# Side-chain replacements in a nanobody against a phosphoesterase

The target is a phosphoesterase from Verrucomicrobiota.

Target sequence: MKIGLISDTHGFLDPRVAEIFAGVDHILHAGDVGPHSLLLELEAIAPVTAVLGNTDMGIELKLTEVVELDGKKFLIHHIVDPYALSDELKKQVRFAKPDVIIYGHTHKKFYGRSNGVVYLNPGYSGRPKHAQERTVAILDTATPELTVEFFNL

Starting nanobody, numbered sequentially along its chain: QVQLQESGGGLVQAGGSLRLSCTYSGQTSGIYRLGWFRQAPGKERETVATITRIAGRTQYADAVKGRFTISRDNAKDTVYLEMNSLKPEDTAVYYCASISGRSSGRRYTNWGQGTQVTVSS

This is the structural model for those sequences.
């Protein structure tokens, strides 16, 4: 199963996203979406799971989503520090026992493991701005060791 | 598992209105799409309207376009069907259903018990 990972679109969906995510089975958006119409554009590519980010207004999204894809459990939450989970997020992780945490907010791509959990931030994907790297990711669940590829926009 | 519960059915005069509600619970984060379906006596069950949980993309059967509106409230885990300008032909048992993952509407896997809607002339 191939999963498109995107975050921090801030109301701009880069036209390359449809090409990069062509053929993915699911899309996870880690928050700071912008207008709800951006979610409609993503749903034209594949089924979407999305969470509310700190800049989102007037969108009917939850702060956290927990979804199982290809036998792997994903927790999606916008603001995460892989090295210092908040008390609320610690409770959610203990209850859900996710294999992977997808997050955003920092505008920096990240892939790492902490305490048996994979942490993934696909990075910033909004409008180009000075000195800001822009990325999305594809995660492949076909092997037990999840493989991730980041794509520059 | 996802559990679904319909409410709001009843008897109404032609030209009248009803609002159906469907609350869902359980593993709701996995729900991709929700829908309203109906089955009249002696007929096959048919799609009335569908909505995606996250983006709210809607689809309607031709017979209900302009008269029925599907909506959802993700804070309450509820999907609605507003039915206006009701006709005797709308008489049926109405079912709420959900699908998880990419099964393109062919396999709604979770179903409610149904609620009767009767439209008299």
């Amino acid at each position: 199963m191939k999963i498109g990972l995107i975050s921090d679109t801030h109301g701009f969906l880069d036209p390359r996203v449809a090409e990069i995510f062509a053929g993915v089975d699911h899309i996870l958006h880690a928050g700071d979406v912008g207008p709800h119409s951006l979610l409609l554009e993503l749903e034209a590519i594949a089924p979407v799971t999305a969470v509310l980010g700190n800049t989102d207004m007037g969108i009917e999204l939850k702060l956290t989503e927990v979804v199982e894809l290809d036998g792997k459990k994903f927790l999606i939450h916008h603001i995460v520090d892989p090295y210092a989970l908040s008390d609320e997020l610690k409770k959610q992780v203990r209850f859900a026992k996710p294999d992977v945490i997808i997050y955003g907010h920092t505008h920096k791509k990240f892939y790492g493991r902490s305490n048996g959990v994979v942490y993934l931030n696909p990075g910033y994907s909004g409008r180009p701005k000075h000195a800001q790297e822009r990325t999305v990711a594809i995660l492949d669940t076909a092997t037990p060791e999840l493989t991730v590829e980041f794509f520059n926009l | 598992q996802v559990q679904l519960q319909e409410s709001g059915g009843g008897l109404v005069q032609a030209g009248g209105s009803l609002r159906l509600s469907c609350t869902y619970s359980g593993q709701t984060s996995g729900i991709y799409r929700l829908g309203w379906f109906r089955q009249a006596p002696g007929k096959e069950r048919e799609t009335v309207a569908t909505i995606t949980r996250i983006a709210g993309r809607t689809q309607y059967a031709d017979a209900v376009k302009g008269r029925f509106t599907i909506s959802r409230d993700n804070a309450k885990d509820t999907v609605y069907l507003e039915m206006n300008s009701l006709k005797p032909e709308d008489t049926a048992v109405y079912y709420c259903a959900s699908i998880s993952g990419r099964s393109s509407g062919r396999r709604y896997t979770n179903w409610g018990q149904g609620t009767q809607v009767t439209v008299s002339s």

Structures and outcomes alike are computed, so every verdict rests on a predicted interface and none on an experiment.

## 1. Ile54 to Asn and Arg102 to Ile

With the starting nanobody as our reference, what happens if we change Ile54 to Asn in its CDR2 loop and Arg102 to Ile in CDR3? The variant is predicted to bind more weakly, and the reference stands.

In the reference, Ile54 rests against the target's hydrophobic Leu39, Val48 and Leu61. Arg102 forms a salt bridge with target Asp25, hydrogen-bonds to the backbone of Val24 and leans on Pro47. The variant cannot be placed reliably on the target. A polar amide among hydrophobic groups could be costly, as could the missing positive charge, but we cannot separate the two.

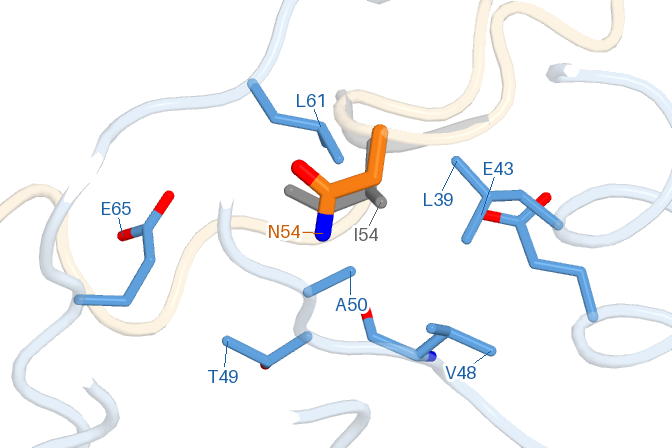
Ile54 to Asn, overlaid on the earlier pose, with the old side chain gray, the new one orange, and target residues including Leu39, Val48 and Leu61 blue. Throughout, dashed lines are the polar contacts of just the one model drawn; only those that persist from model to model count as bonds in the text.

## 2. Gln27 to Asn, Thr28 to Ile and Ile54 to Val

What if Ile54 to Val comes together with Gln27 to Asn and Thr28 to Ile in CDR1? Predicted affinity is higher, and all three replacements enter the reference.

Val54 stays hydrophobic and keeps target Leu39 and Val48, though it gives up Leu61. Asn27 brushes target Val66, Val67 and Glu68, where glutamine had no lasting contact, and residue 28 grazes target Lys62 as before. The binder's Ser29 gains a backbone hydrogen bond to target Thr49 and settles against Glu65 and Val67, while its Arg53 no longer lies near the like charge of target Lys62. This variant alone cannot assign the credit.

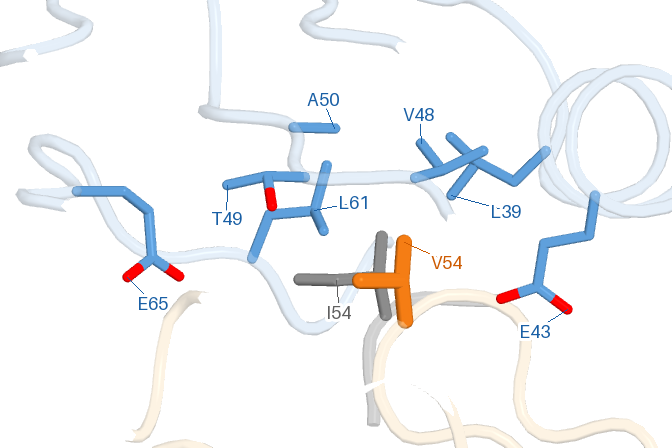
Ile54 to Val, with target Leu39, Val48 and Leu61 among the residues drawn.

## 3. Ile28 to Thr

Does it matter if we undo just one of those replacements, changing Ile28 to Thr? The predicted effect is negative, so Ile28 stays.

Isoleucine only skims target Lys62, and threonine has no persistent partner. The binder's Arg57 even gains a hydrogen bond to the backbone of target Leu40. The comparison supports Ile28 in this background, but the contacts do not explain why.

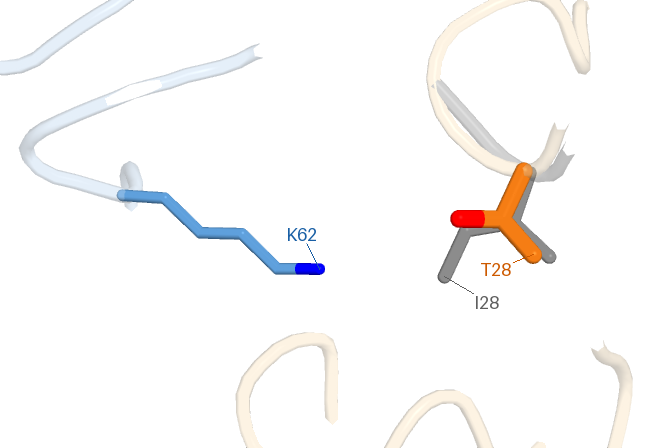
Ile28 to Thr beside target Lys62.

## 4. Thr52 to Lys

How does the nanobody respond to a positive charge in CDR2, with Thr52 to Lys? It is predicted to bind far more weakly, and the reference keeps threonine.

Thr52 both hydrogen-bonds to target Glu43 and fits against it. Lysine might seem a natural partner for glutamate, yet no dependable pose emerges. Its long side chain probably cannot fit where the short threonine places a hydroxyl: opposite charges help only when the geometry allows.

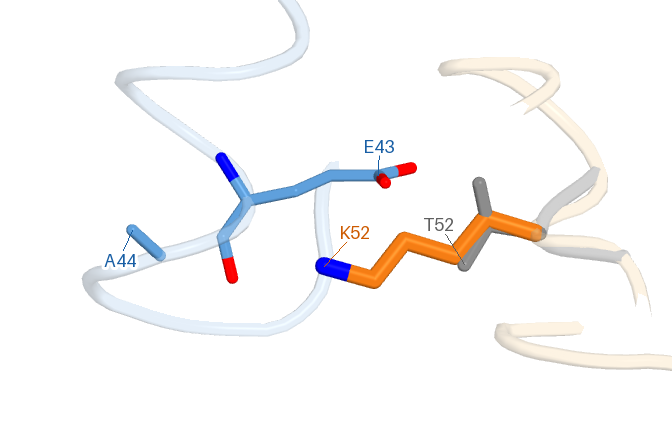
Thr52 to Lys, superimposed on the earlier pose, with target Glu43 and Ala44.

## 5. Ser29 to Gly

What follows from removing a CDR1 side chain, with Ser29 to Gly? This variant is a far better predicted binder and becomes the reference.

Serine hydrogen-bonds to target Glu65 and the backbone of Val66, and lies against Glu65 and Val67. Glycine gives all that up, keeping only the backbone hydrogen bond to target Thr49. Elsewhere, the binder's Arg102 gains contact with target Ala46, and its Arg53 is again near target Lys62. The contacts alone hardly explain so large a gain. Glycine may relieve crowding or permit a backbone shape that is harder for other residues to adopt.

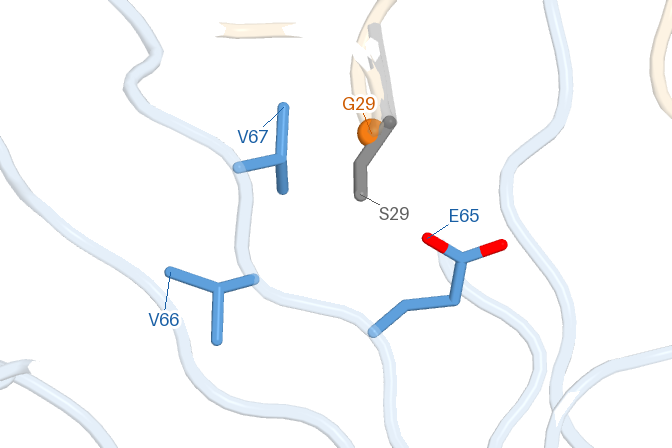
Ser29 to Gly alongside target Glu65, Val66 and Val67.

## 6. Asn27 to Gln and Tyr32 to Phe

What do two conservative CDR1 replacements, Asn27 to Gln and Tyr32 to Phe, do together? Predicted affinity is about the same, and neither is carried forward.

Asn27 by now sits against target Glu68 and hydrogen-bonds to its backbone. Glutamine also bonds to Glu68 but loses the packing. Phenylalanine keeps tyrosine's contact with target Pro47 and adds Glu43. Target Lys62 gains a backbone hydrogen bond with binder Asn74 and is no longer close to binder Arg53. These changes may each be minor, or they may cancel.

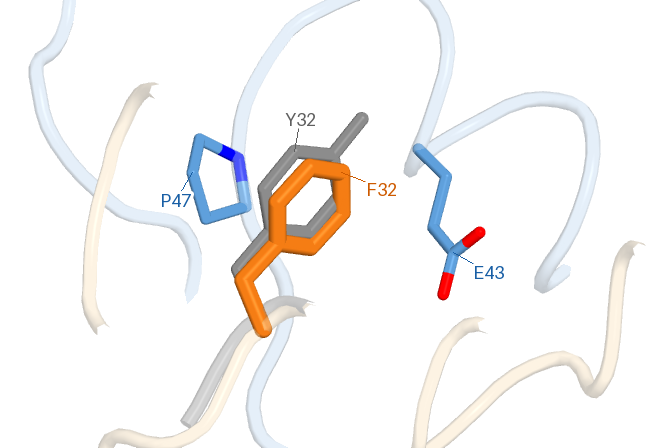
Tyr32 to Phe with target Glu43 and Pro47.

## 7. Thr52 to Ile

Suppose we keep a branched side chain in CDR2 but make it nonpolar: how does Thr52 to Ile fare? It is predicted to be severely damaging, and the reference is unchanged.

Isoleucine still touches target Glu43 but has no hydroxyl to bond with it, and the binder's Ala55 also loses its backbone hydrogen bond to that glutamate. Taken with the lysine variant, this suggests that position 52 needs a short hydrogen-bond donor to seat the loop.

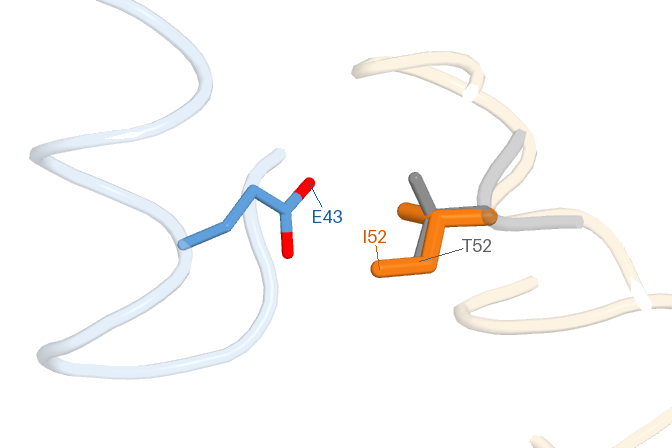
Thr52 to Ile next to target Glu43.

## 8. Gly30 to Ala and Tyr32 to Phe

What happens when Tyr32 to Phe has a different CDR1 companion, Gly30 to Ala? The pair is predicted to be advantageous, and both join the reference.

Phe32 again adds target Glu43 to its contact with Pro47. Residue 30 stays on the fringe: glycine brushes target His26, Thr49 and Val67, and alanine brushes His26, Val67, Glu68 and Leu69. Alanine might steady the loop while phenylalanine extends the packing, but neither replacement is tested alone.

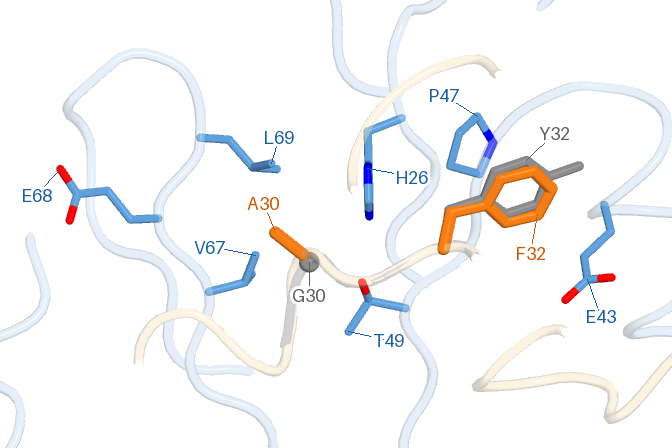
Gly30 to Ala and Tyr32 to Phe, with target residues including His26, Glu43, Pro47 and Val67.

## 9. Asn27 to Gly and Arg53 to Asp

What should we expect from Asn27 to Gly in CDR1 with a charge reversal in CDR2, Arg53 to Asp? Predicted affinity is much lower, so both are set aside.

Arg53 lies near the like charge of target Lys62, but it also forms a salt bridge with target Glu65, which aspartate would probably repel. Glycine, meanwhile, removes the side chain that meets target Glu68. The variant's placement is uncertain, and either replacement or both could be responsible.

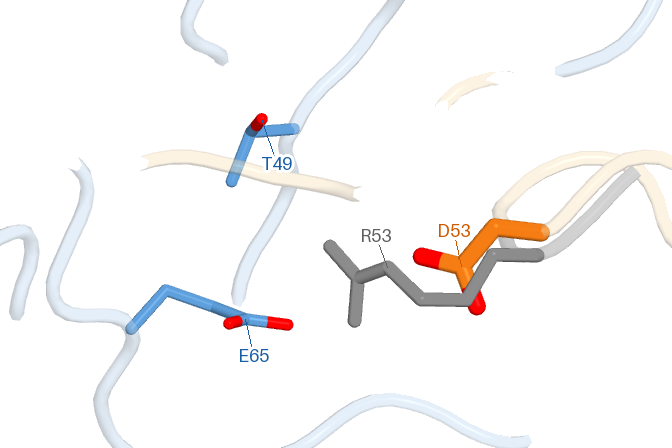
Arg53 to Asp, overlaid on the earlier pose, with target Thr49 and Glu65.

## 10. Ser103 to Asp

And what of a negative charge in CDR3, from Ser103 to Asp? It is predicted to be tolerated, with no clear gain or loss, and the reference retains serine.

Neither side chain makes lasting contact with the target, which probably leaves the new charge little to act on.

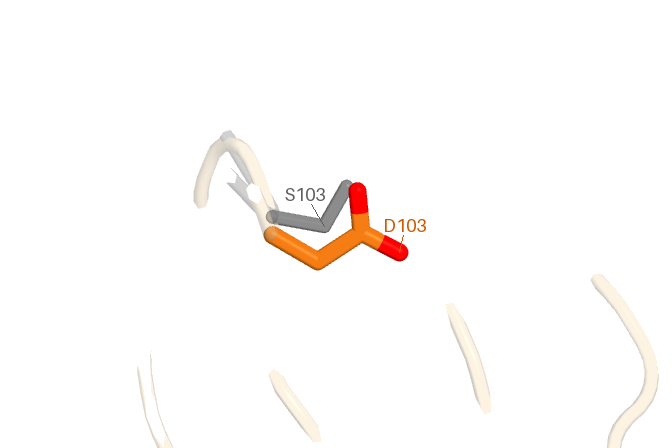
Ser103 to Asp, with no target residue near enough to draw.

## 11. Gly29 to Tyr

What does an aromatic ring do in CDR1, with Gly29 to Tyr? The predicted effect is strongly negative, and Gly29 remains.

Glycine meets target Thr49 through a backbone hydrogen bond, whereas the tyrosine variant yields no trustworthy arrangement of the complex. Where the main chain comes so close to the target, there is probably no room for a ring.

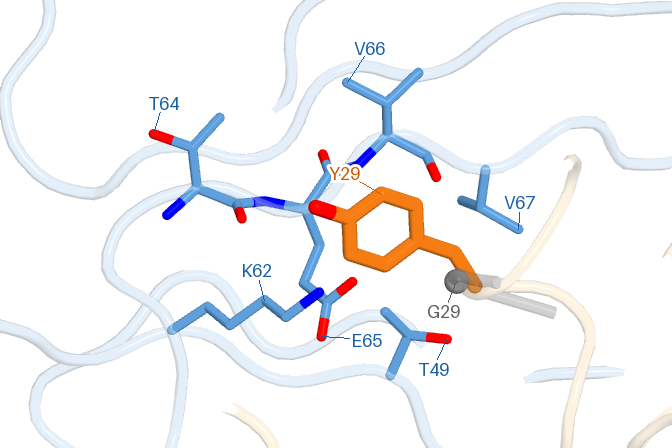
Gly29 to Tyr, superimposed on the earlier pose, with target residues including Thr49, Glu65 and Val67.

## 12. Ala55 to Phe

How does a ring fare in CDR2, with Ala55 to Phe? The variant is a poorer predicted binder and is not kept.

Ala55 nestles against target Leu39, Leu40 and Glu43, with backbone hydrogen bonds to His36 and Glu43. Phenylalanine preserves all of this and adds packing against His36, but the binder's Arg57 no longer rests on target Leu40. The ring may win its extra contact at a neighbour's expense.

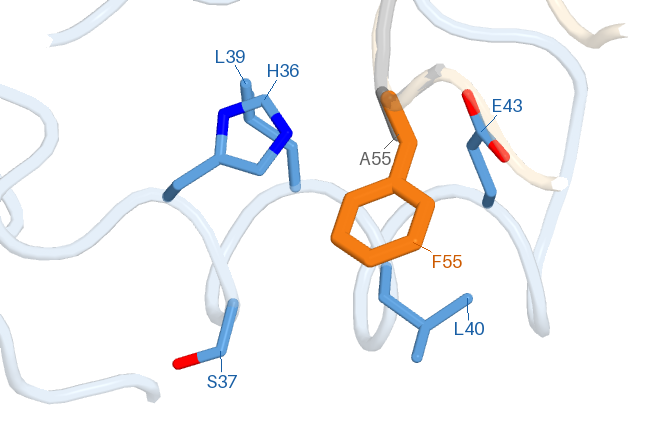
Ala55 to Phe among target His36, Ser37, Leu39, Leu40 and Glu43.

## 13. Ala55 to Arg

What about a long, charged side chain at the same position, Ala55 to Arg? This variant is predicted to bind much more weakly, so alanine stays.

Although target Glu43 offers an opposite charge, the variant has no convincing pose. Arginine may be too large and too polar for the space that alanine occupies beside target Leu39 and Leu40.

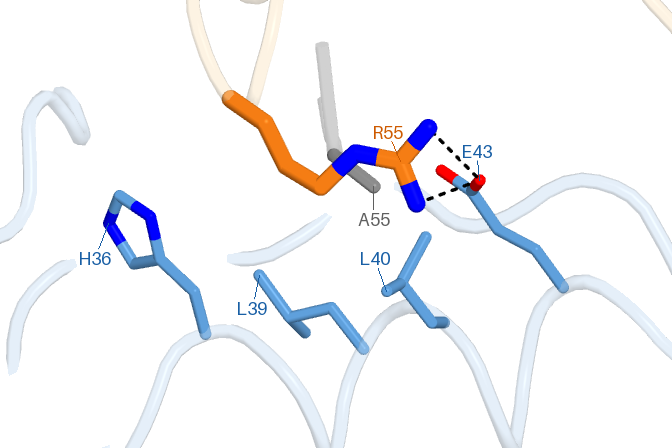
Ala55 to Arg with target His36, Leu39, Leu40 and Glu43.

## 14. Ile28 to Leu, Ala55 to Ile and Gly101 to Leu

What comes of an aliphatic replacement in each loop, Ile28 to Leu, Ala55 to Ile and Gly101 to Leu? Predicted affinity is far lower, and none is adopted.

In the reference, Ile28 and Gly101 only graze target Lys62 and Pro47, respectively, while Ala55 is closely engaged. Crowding at 55 would fit the other variants there, but with three replacements and no reliable structure we cannot assign the blame.

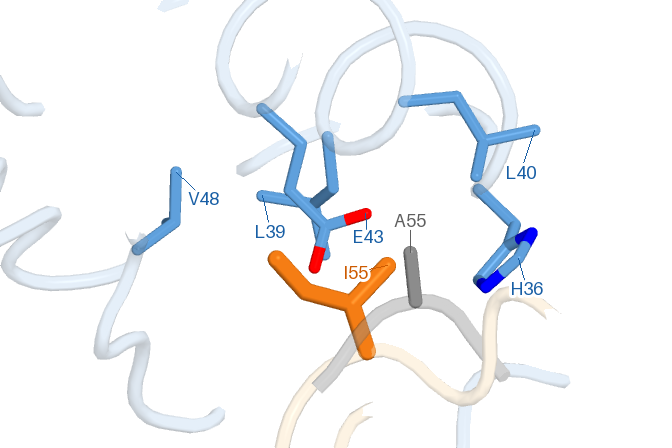
Ala55 to Ile with target His36, Leu39, Leu40, Glu43 and Val48.

## 15. Gly29 to Pro and Gly101 to Leu

What if we replace two glycines, Gly29 to Pro in CDR1 and Gly101 to Leu in CDR3? The combination is predicted to be highly damaging, and the reference holds.

Proline keeps the backbone hydrogen bond to target Thr49 and adds packing against Glu65 and Val67. Leu101 skims target Pro47, as glycine did, and also Met1. The losses appear in CDR2: Arg53 parts from target Lys62 and loses its salt bridge to Glu65, and Val54 loses target Val48. Proline may shift how the nanobody sits, though leucine could contribute.

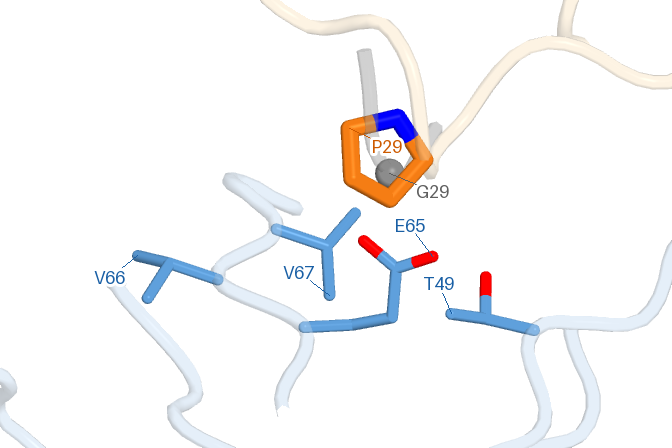
Gly29 to Pro near target Thr49, Glu65, Val66 and Val67.

## 16. Gly29 to Ser

With Ala30 and Phe32 now in the binder, what does Gly29 to Ser do? The variant is predicted to bind more weakly, so glycine is retained.

Serine keeps the backbone bond to target Thr49 and recovers its contacts with Glu65, Val66 and Val67, while binder Arg53 is no longer near target Lys62. All this looks favorable, yet glycine is preferred in both backgrounds, which again suggests that room or backbone freedom matters more here.

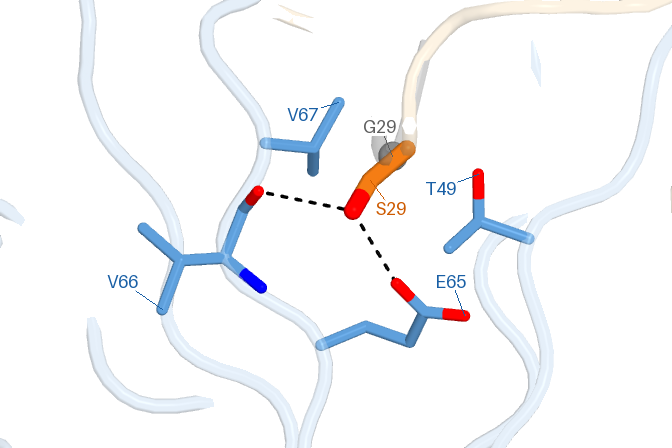
Gly29 to Ser with target Thr49, Glu65, Val66 and Val67.

## 17. Ala55 to Asn

How does CDR2 take a modest polar side chain, with Ala55 to Asn? The result is a far poorer predicted binder, and Ala55 stays.

Asparagine keeps the backbone bond to target His36 and lies against His36, Leu39 and Leu40, but it bonds to Glu43 through its side chain instead of its backbone. The binder's Thr52 loses both its hydrogen bond and its packing with Glu43, and Val54 loses target Leu39. The amide seems to compete with Thr52 for the glutamate. Since the larger phenylalanine costs less, polarity probably matters here as well as size.

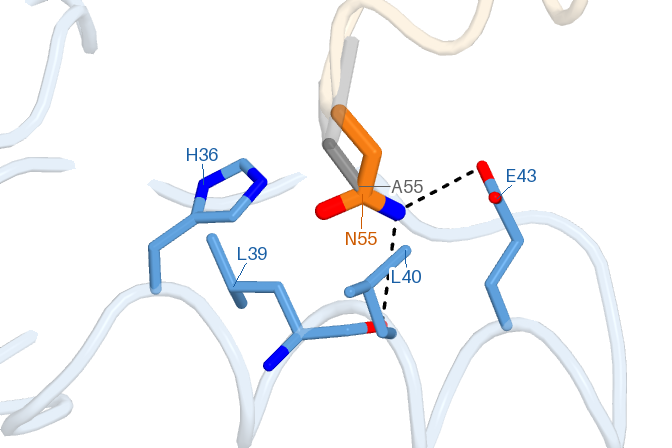
Ala55 to Asn beside target His36, Leu39, Leu40 and Glu43.

## What does this target want from a binder?

The best design is variant 8, which is predicted to bind far more tightly than the starting nanobody and has a confidently modelled interface. It carries Gln27 to Asn, Thr28 to Ile, Ser29 to Gly, Gly30 to Ala, Tyr32 to Phe and Ile54 to Val.

Final sequence: QVQLQESGGGLVQAGGSLRLSCTYSGNIGAIFRLGWFRQAPGKERETVATITRVAGRTQYADAVKGRFTISRDNAKDTVYLEMNSLKPEDTAVYYCASISGRSSGRRYTNWGQGTQVTVSS

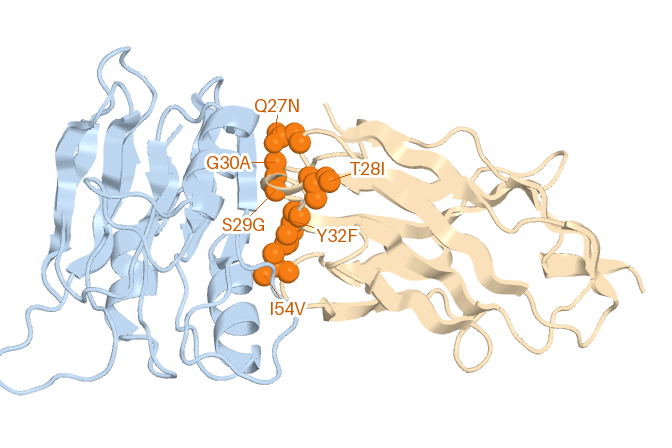
The whole final complex, with the target pale blue, the binder pale orange and the side chains that differ from the start as orange spheres.

The predictions favor a compact CDR2 fitted around target Glu43 and the hydrophobic patch of Leu39, Leu40 and Val48. That means a short hydrogen-bond donor at binder position 52 (Thr) and a small nonpolar residue at 55 (Ala). A hydrophobic Val54 and an Arg53 paired with target Glu65 also fit, although these positions change only alongside others.

In CDR1, the predictions favor glycine at 29, whose backbone meets target Thr49, and isoleucine over threonine at 28. Asn27 against target Glu68, Ala30 at the edge, and Phe32 against target Glu43 and Pro47 are supported only in combinations.

The modelled interface also draws on binder Arg57 against target Leu40 and binder Arg102 against target Val24, Ile45 and Pro47. From the framework, Arg72 and Asn74 engage target Glu60, and Asp77 pairs with target Lys62. None of these is tested alone.

The predictions disfavor anything tried in place of glycine at 29, lysine or isoleucine at 52, and bulky or polar residues at 55. At these close-fitting positions, they favor small residues that leave their neighbours' interactions intact over larger ones that add contacts of their own.